Swapping residues in a nanobody against TorD

A tryptophan on a helix, with a proline one turn before it and lysines just after, was the most distinctive residue of this site on the cytoplasmic chaperone TorD from Sphingomonas. The binder was a 115-residue nanobody.

Target sequence, possibly one domain of the protein: MPQPIPSSSHDALRRAVECVGSQAALARLLGIAQPSVWKWLSKGKPLPAEYVLTVEAETGIPKEQLRPDLYRLVTEDPVVIESKGTLR

Starting nanobody: QVQLQESGGGLVQAGGSLRLSCAASGSIPSDYLLTWYRQAPGKQREWVATMQSSGTPDYASSVEGRFTLSRDNAKNTVYLQMNSLKPEDTAVYYCNLDDPDDEYWGQGTQVTVSS

Co-folded model of the target and the binder:
């Protein structure tokens, strides 16, 4: 049974920077100064909440990875055993 | 501890050039951001240009194409070459070094661009 590989919020932010091309490019996307992006990365800060949906839209990195403290996978469907295939 | 000392400011005619220096001494960290900020009287401080410890530079749009960062690792000094200066570039220019734990500021150097 493969377990999902967890992503740290910090690792997701690094991937977002790589996706847009640079820290400067991310700063321009968000309308902020480049040193702000550097400070998030260097000081271990998460992506601020107001930018999460924008970064998800532009990079495809899920909000659940960018800010797992704010966004969790929640199912409201009935409990259904769907994914394990045929077990004995 | 890191100490930063700026130099190279002065009075220059519009269209002229100056080179600012930021010399770092002390226990310089391996991971840092070195940034030039400027502040004109009555205005908020604005970032001008920044260089990561990797040597990658970046510039504010207002100075891109006119200002260039370079670094001399042997002297632990970053230079800001300022070309095609305009009166709106008149300000005190501050050097800042930021690392994961601490932030350091120089005392500033005055740049005055006359028309």
């Amino acid at each position: 049974m493969p377990q999902p590989i967890p992503s740290s919020s910090h690792d997701a932010l690094r991937r977002a920077v790589e996706c847009v091309g640079s820290q400067a490019a991310l700063a321009r996307l968000l309308g902020i100064a480049q040193p702000s992006v550097w400070k998030w990365l260097s000081k271990g800060k998460p992506l601020p909440a107001e930018y999460v949906l924008t970064v998800e839209a532009e990079t495809g990195i899920p909000k659940e990875q960018l800010r797992p403290d704010l966004y969790r996978l929640v199912t409201e469907d009935p409990v259904v055993i769907e994914s394990k295939g045929t077990l004995r | 501890q890191v100490q930063l000392q700026e130099s190279g400011g002065g009075l220059v005619q519009a269209g002229g050039s100056l080179r600012l220096s930021c010399a770092a001494s002390g226990s310089i960290p391996s991971d840092y951001l070195l940034t030039w900020y400027r502040q004109a009287p009555g205005k908020q401080r604005e970032w001008v240009a920044t260089m990561q410890s990797s040597g990658t530079p970046d510039y504010a749009s207002s100075v891109e194409g006119r200002f260039t960062l370079s670094r001399d690792n042997a002297k632990n000094t970053v230079y800001l070459q300022m070309n095609s200066l305009k009166p709106e570039d008149t300000a005190v220019y501050y050097c800042n070094l930021d690392d994961p734990d601490d932030e350091y500021w120089g005392q500033g150097t005055q740049v005055t661009v006359s028309s």

All structures and binding effects here were computed, and none was measured. Numbering runs sequentially along each chain, without an antibody scheme. Every swap was made in the binder, on the best design so far, which I call the reference. The first reference was the starting nanobody, which could not be placed reliably on the target.

1. Versus the reference, D98→S with E103→S was predicted to bind worse. These swaps removed two negative charges from CDR3, but neither design had a dependable pose from which to read lost contacts.

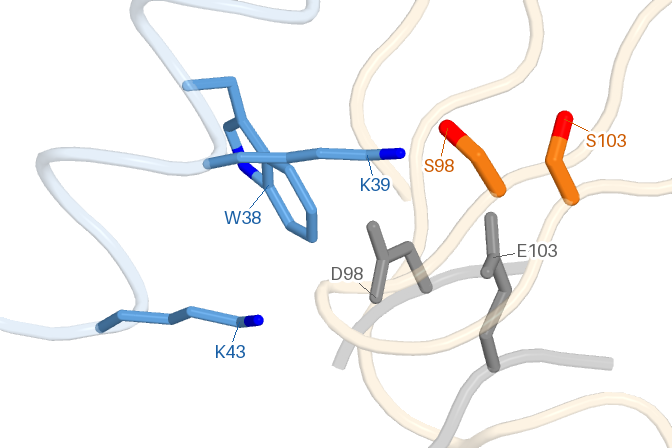
D98→S and E103→S by target W38, K39 and K43, with old side chains gray, new ones orange and target residues blue. The close-ups each come from a single predicted structure, whose polar contacts are dashed; a bond that most other predictions lack is treated as absent in the text.

2. The binder took D31→G and L33→I in CDR1, and modelled binding suffered. Glycine can loosen a loop and isoleucine branches close to the backbone, but without a settled pose neither could be blamed.

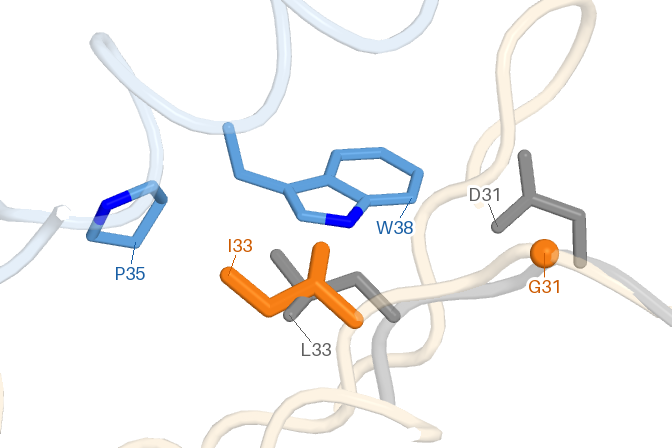
L33→I and D31→G by target P35 and W38.

3. What Y32→W in CDR1 and D58→H in CDR2 produced was weaker predicted binding. One ring grew and an acid disappeared, while the binder's placement stayed too uncertain to explain the loss.

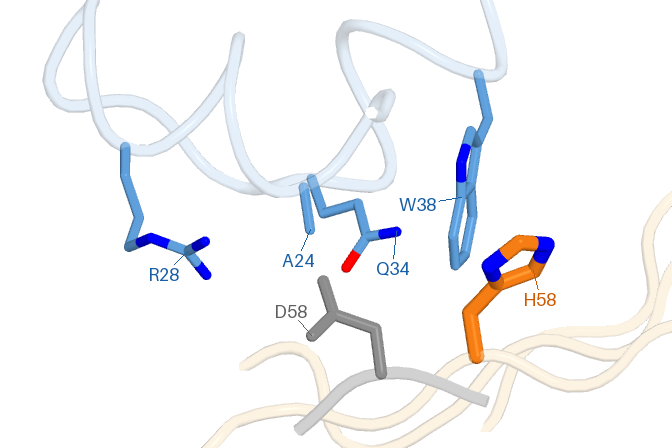
D58→H by target A24, R28, Q34 and W38.

4. The call for Y32→I with L33→N was that expected binding went down. CDR1 gave up an aromatic ring and traded a hydrophobic side chain for an amide, again with no trustworthy contacts to inspect.

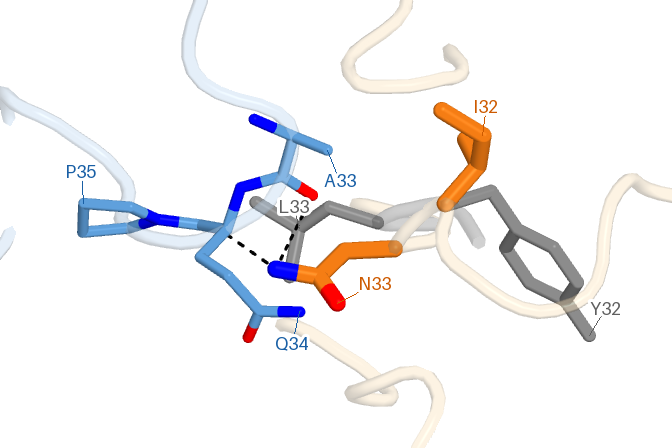
L33→N and Y32→I by target A33, Q34 and P35, with the old binder laid onto the new pose.

5. The computed change in binding for T50→S with Q52→E was a large increase. A well-defined pose appeared, in which these CDR2 residues both met the target: S50 hydrogen-bonded to target Q34, and E52 rested against target W38. Dropping threonine's methyl may have let the hydroxyl reach the glutamine, although the two swaps were not separated. Both entered the reference.

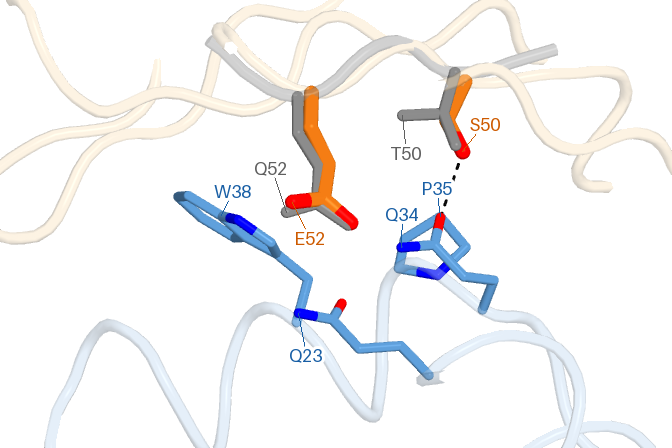
Q52→E and T50→S by target Q23, Q34, P35 and W38.

6. Against that reference, D98→V with D99→E was predicted to bind far worse. In CDR3, V98 still lay against target W38 and K39 but could not replace the aspartate's salt bridges to target K39 and K43, a likely cost. Binder position 99 also lost its backbone hydrogen bond to target K43, and binder E52 left the tryptophan.

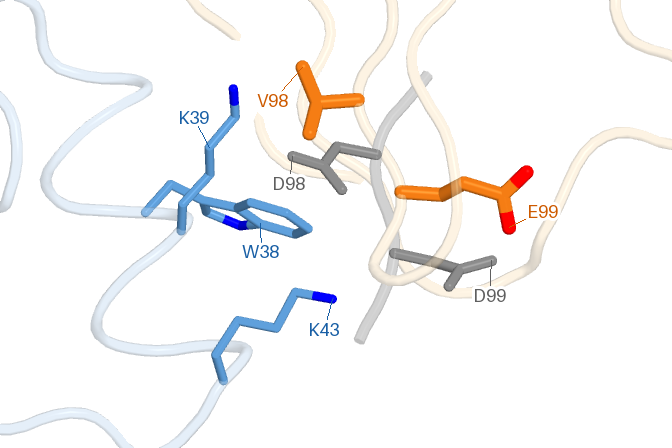
D98→V and D99→E by target W38, K39 and K43.

7. The binder took S50→N and D98→S, and modelled binding was badly impaired. The serine that had bonded to target Q34 and the acid that had paired with the target lysines were both gone, and no reliable pose remained.

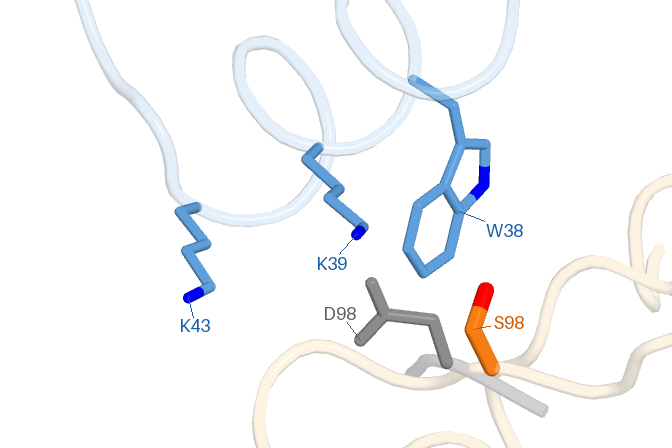
D98→S by target W38, K39 and K43.

8. S50→T with D101→Y produced much weaker predicted binding. The restored threonine touched target Q34 without hydrogen-bonding to it, while CDR3 position 101 only grazed target K43 before and after. That pointed toward the lost serine, though removing a charge near a lysine may also have mattered.

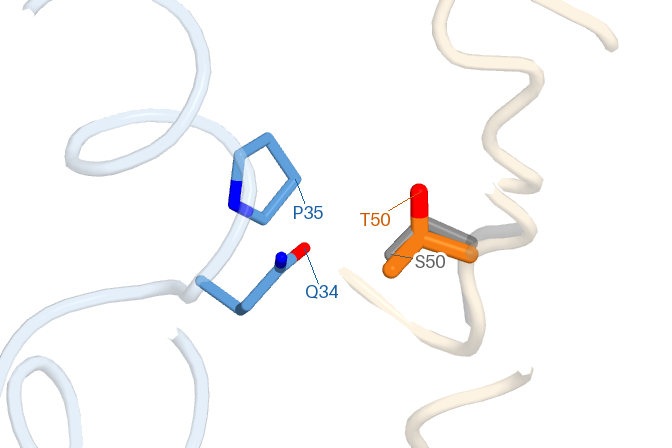
S50→T by target Q34 and P35.

9. For Y32→N with S50→T, expected binding went sharply down. Binder Y32 had only brushed target W38, whereas binder S50 had bonded to target Q34. The variant could not be placed with confidence, but the result fit the idea that threonine suited position 50 poorly.

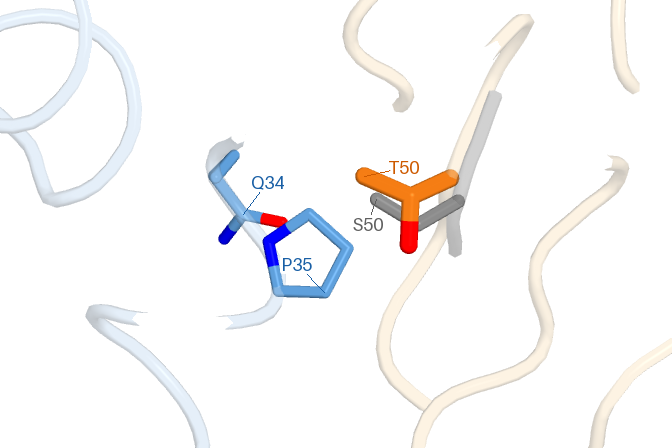
S50→T by target Q34 and P35.

10. The computed effect of L33→P with S50→G was a large decrease in binding. Binder L33 had covered target P35 and W38. Proline may have distorted CDR1, and glycine had no hydroxyl to offer target Q34, but the new pose was too doubtful to check either idea.

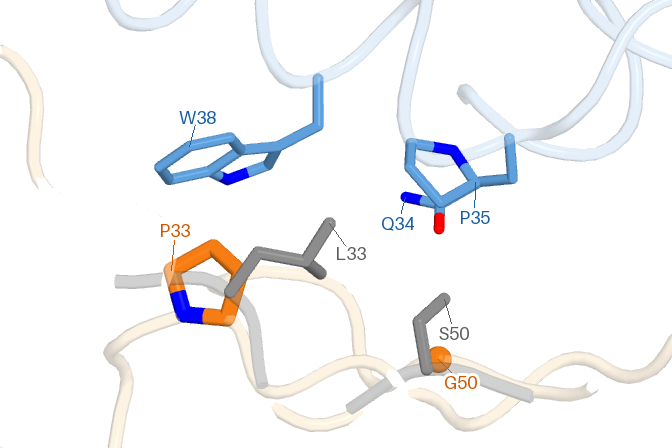
L33→P and S50→G by target Q34, P35 and W38, with the variant laid onto the earlier pose.

11. Compared with the reference, D98→E with D99→N was predicted to bind worse. Binder E98 kept the salt bridge to target K39 but lost the one to target K43, along with its packing against target W38. Binder N99 lacked the backbone bond to target K43, and binder E103 stopped pairing with target K39. The acid's length seemed to matter as well as its charge.

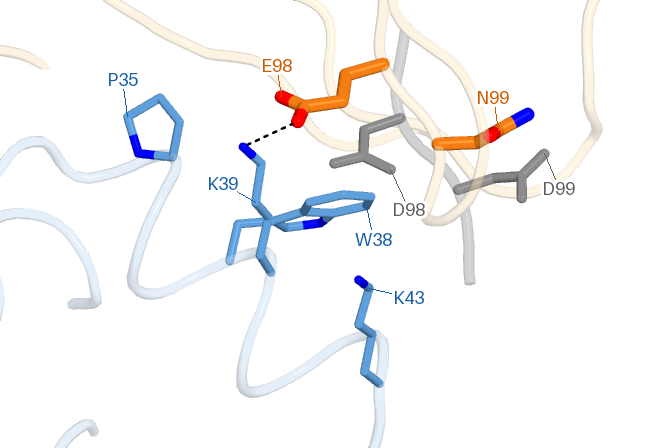
D98→E and D99→N by target P35, W38, K39 and K43.

12. The binder took P57→I and D99→L, and modelled binding improved. Position 57 in CDR2 made no lasting target contact either way. Binder L99 kept the backbone hydrogen bond to target K43, which evidently needed no acidic side chain, and binder D102 gained a backbone bond to the same lysine. CDR3 may have settled better, but neither swap was tested alone. Both were carried forward.

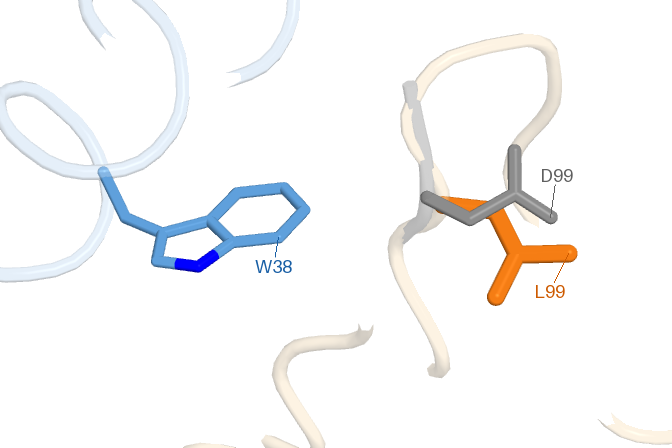
D99→L by target W38.

13. What D58→H and P100→Y produced was weaker predicted binding. Binder H58 kept the aspartate's packing against target A24 and Q34 and added target Q23. In CDR3, Y100 leaned on target S42, which proline had only skimmed, but binder L99 and D102 lost their backbone bonds to target K43. Proline's rigidity may have been holding that loop in position.

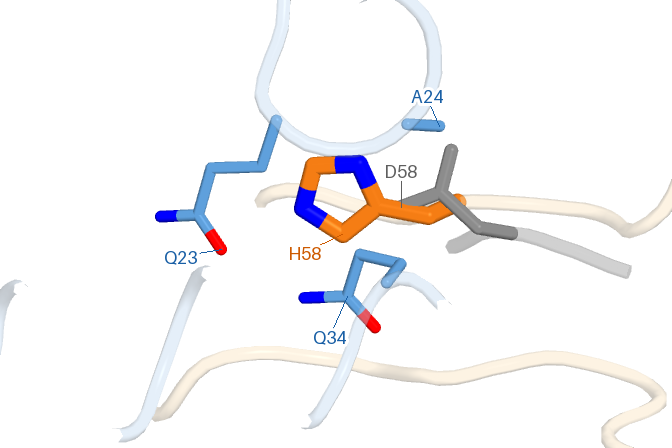
D58→H by target Q23, A24 and Q34.

14. The call for L33→I alone was that expected binding went up. Isoleucine kept leucine's contacts with target P35 and W38 and also reached target Q34. Binder S50 now met target P35, and binder E52 touched target Q23 and hydrogen-bonded to target Q34, although framework W47 lost contact with that residue. The different branching apparently let the neighbors fit more closely. This swap joined the reference, despite having been half of a losing pair on a different background in step 2.

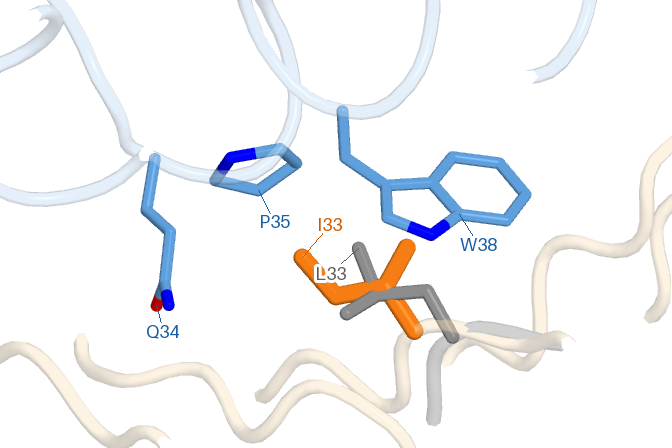
L33→I by target Q34, P35 and W38.

15. The computed change for D58→L with P100→S was a large drop in binding. By now binder D58 had a salt bridge to target R28 and a backbone bond to target Q34, and binder P100 sat against target W38. Leucine could not supply the charge, nor serine the ring, and the pose became uncertain.

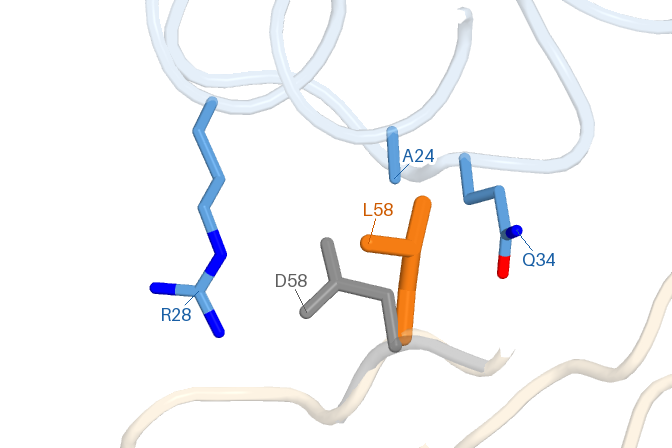
D58→L by target A24, R28 and Q34, with the variant laid onto the earlier pose.

16. Versus the reference, Y32→R with D58→E was predicted to bind far worse. Glutamate preserved the charge that had paired with target R28, yet no dependable pose survived. Its extra length, the loss of the tyrosine beside target W38, or both could have been responsible.

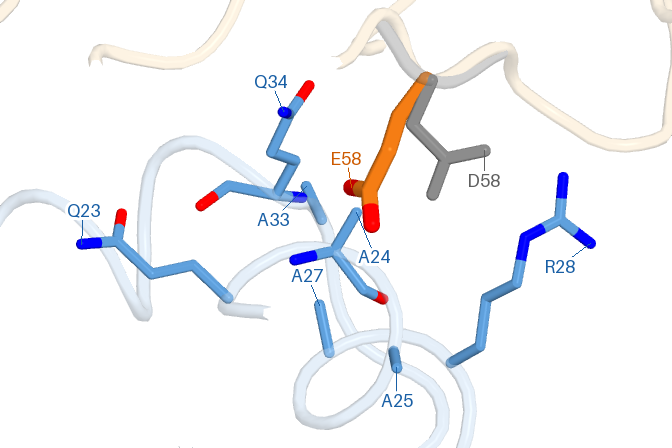
D58→E by target residues including A24, R28 and Q34, with the variant laid onto the earlier pose.

17. The binder took Y32→K alone, and modelled binding fell steeply. The tyrosine had made only glancing contact with target W38. Lysine made no persistent contact, and binder E52 came away from that tryptophan. Perhaps the tyrosine supported the surrounding loops, or a positive charge was unwelcome near this basic site.

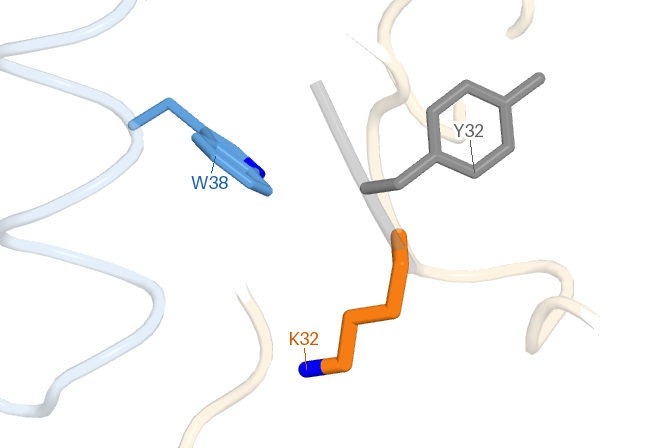
Y32→K by target W38.

18. Y32→R with T56→P produced much weaker predicted binding. Binder R32 brushed target W38 as tyrosine had, and P56 in CDR2 kept the backbone hydrogen bond to target Q34. The contacts did not explain the loss, though step 17 made position 32 a suspect.

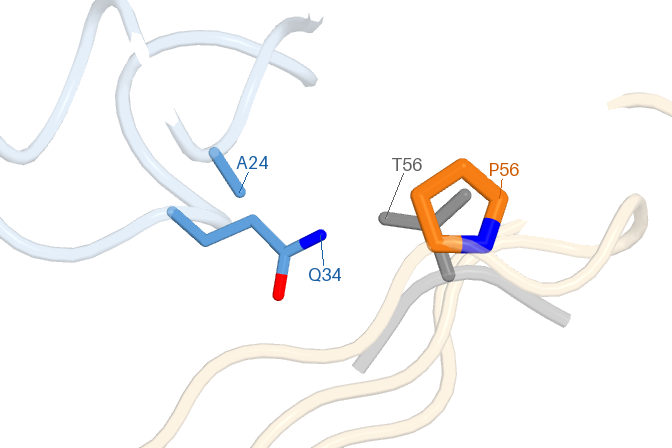
T56→P by target A24 and Q34.

19. For I33→V with L99→I, expected binding went down. The smaller valine still met target P35 and W38 but no longer reached target Q34, while binder I99 kept the backbone bond to target K43. Binder E52 also slipped off target W38, and binder D58 lost its backbone bond to target Q34. The shortened side chain at position 33 looked the likelier cause.

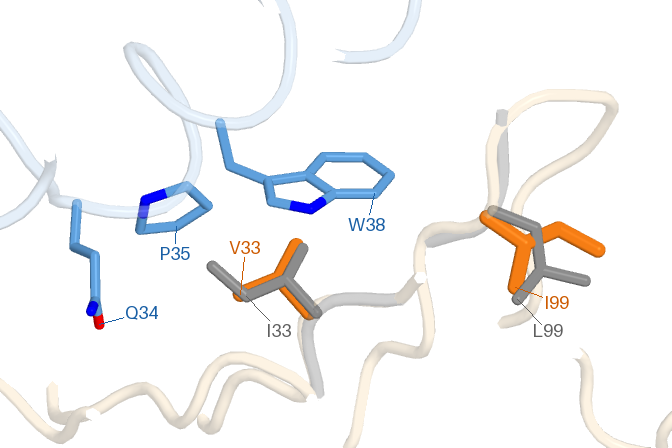
I33→V and L99→I by target Q34, P35 and W38.

The best design overall was the reference from step 14, carrying L33→I, T50→S, Q52→E, P57→I and D99→L. It had a confidently modelled interface and was predicted to bind far better than the start.

Final nanobody: QVQLQESGGGLVQAGGSLRLSCAASGSIPSDYILTWYRQAPGKQREWVASMESSGTIDYASSVEGRFTLSRDNAKNTVYLQMNSLKPEDTAVYYCNLDLPDDEYWGQGTQVTVSS

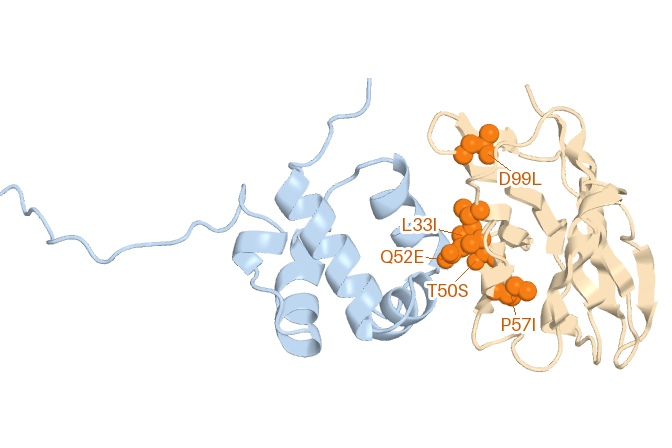
The whole final complex, with the target pale blue, the binder pale orange and side chains that differ from the start as orange spheres.

For this target, the predictions favored a close fit around its Q34, P35 and W38. Isoleucine at binder position 33 touched all three and was the only gain traced to a single swap. A small hydroxyl at binder S50 and a glutamate at E52, introduced together, hydrogen-bonded to target Q34, supported by backbone bonds from binder T56 and D58. Binder T35 and W47 rested on target P35, and binder P100 on target W38.

Around that center, the predictions favored acids facing the target's basic residues: binder D98 for target K39 and K43, and binder D58 and framework E64 for target R28. Binder position 99 held target K43 through a backbone bond and accepted leucine. The predictions argued against replacing binder Y32, however light its contact looked. On the evidence of paired swaps, they also disfavored enlarging or removing the side chain of binder S50, shortening I33, replacing P100, and neutralizing or lengthening D58 or D98.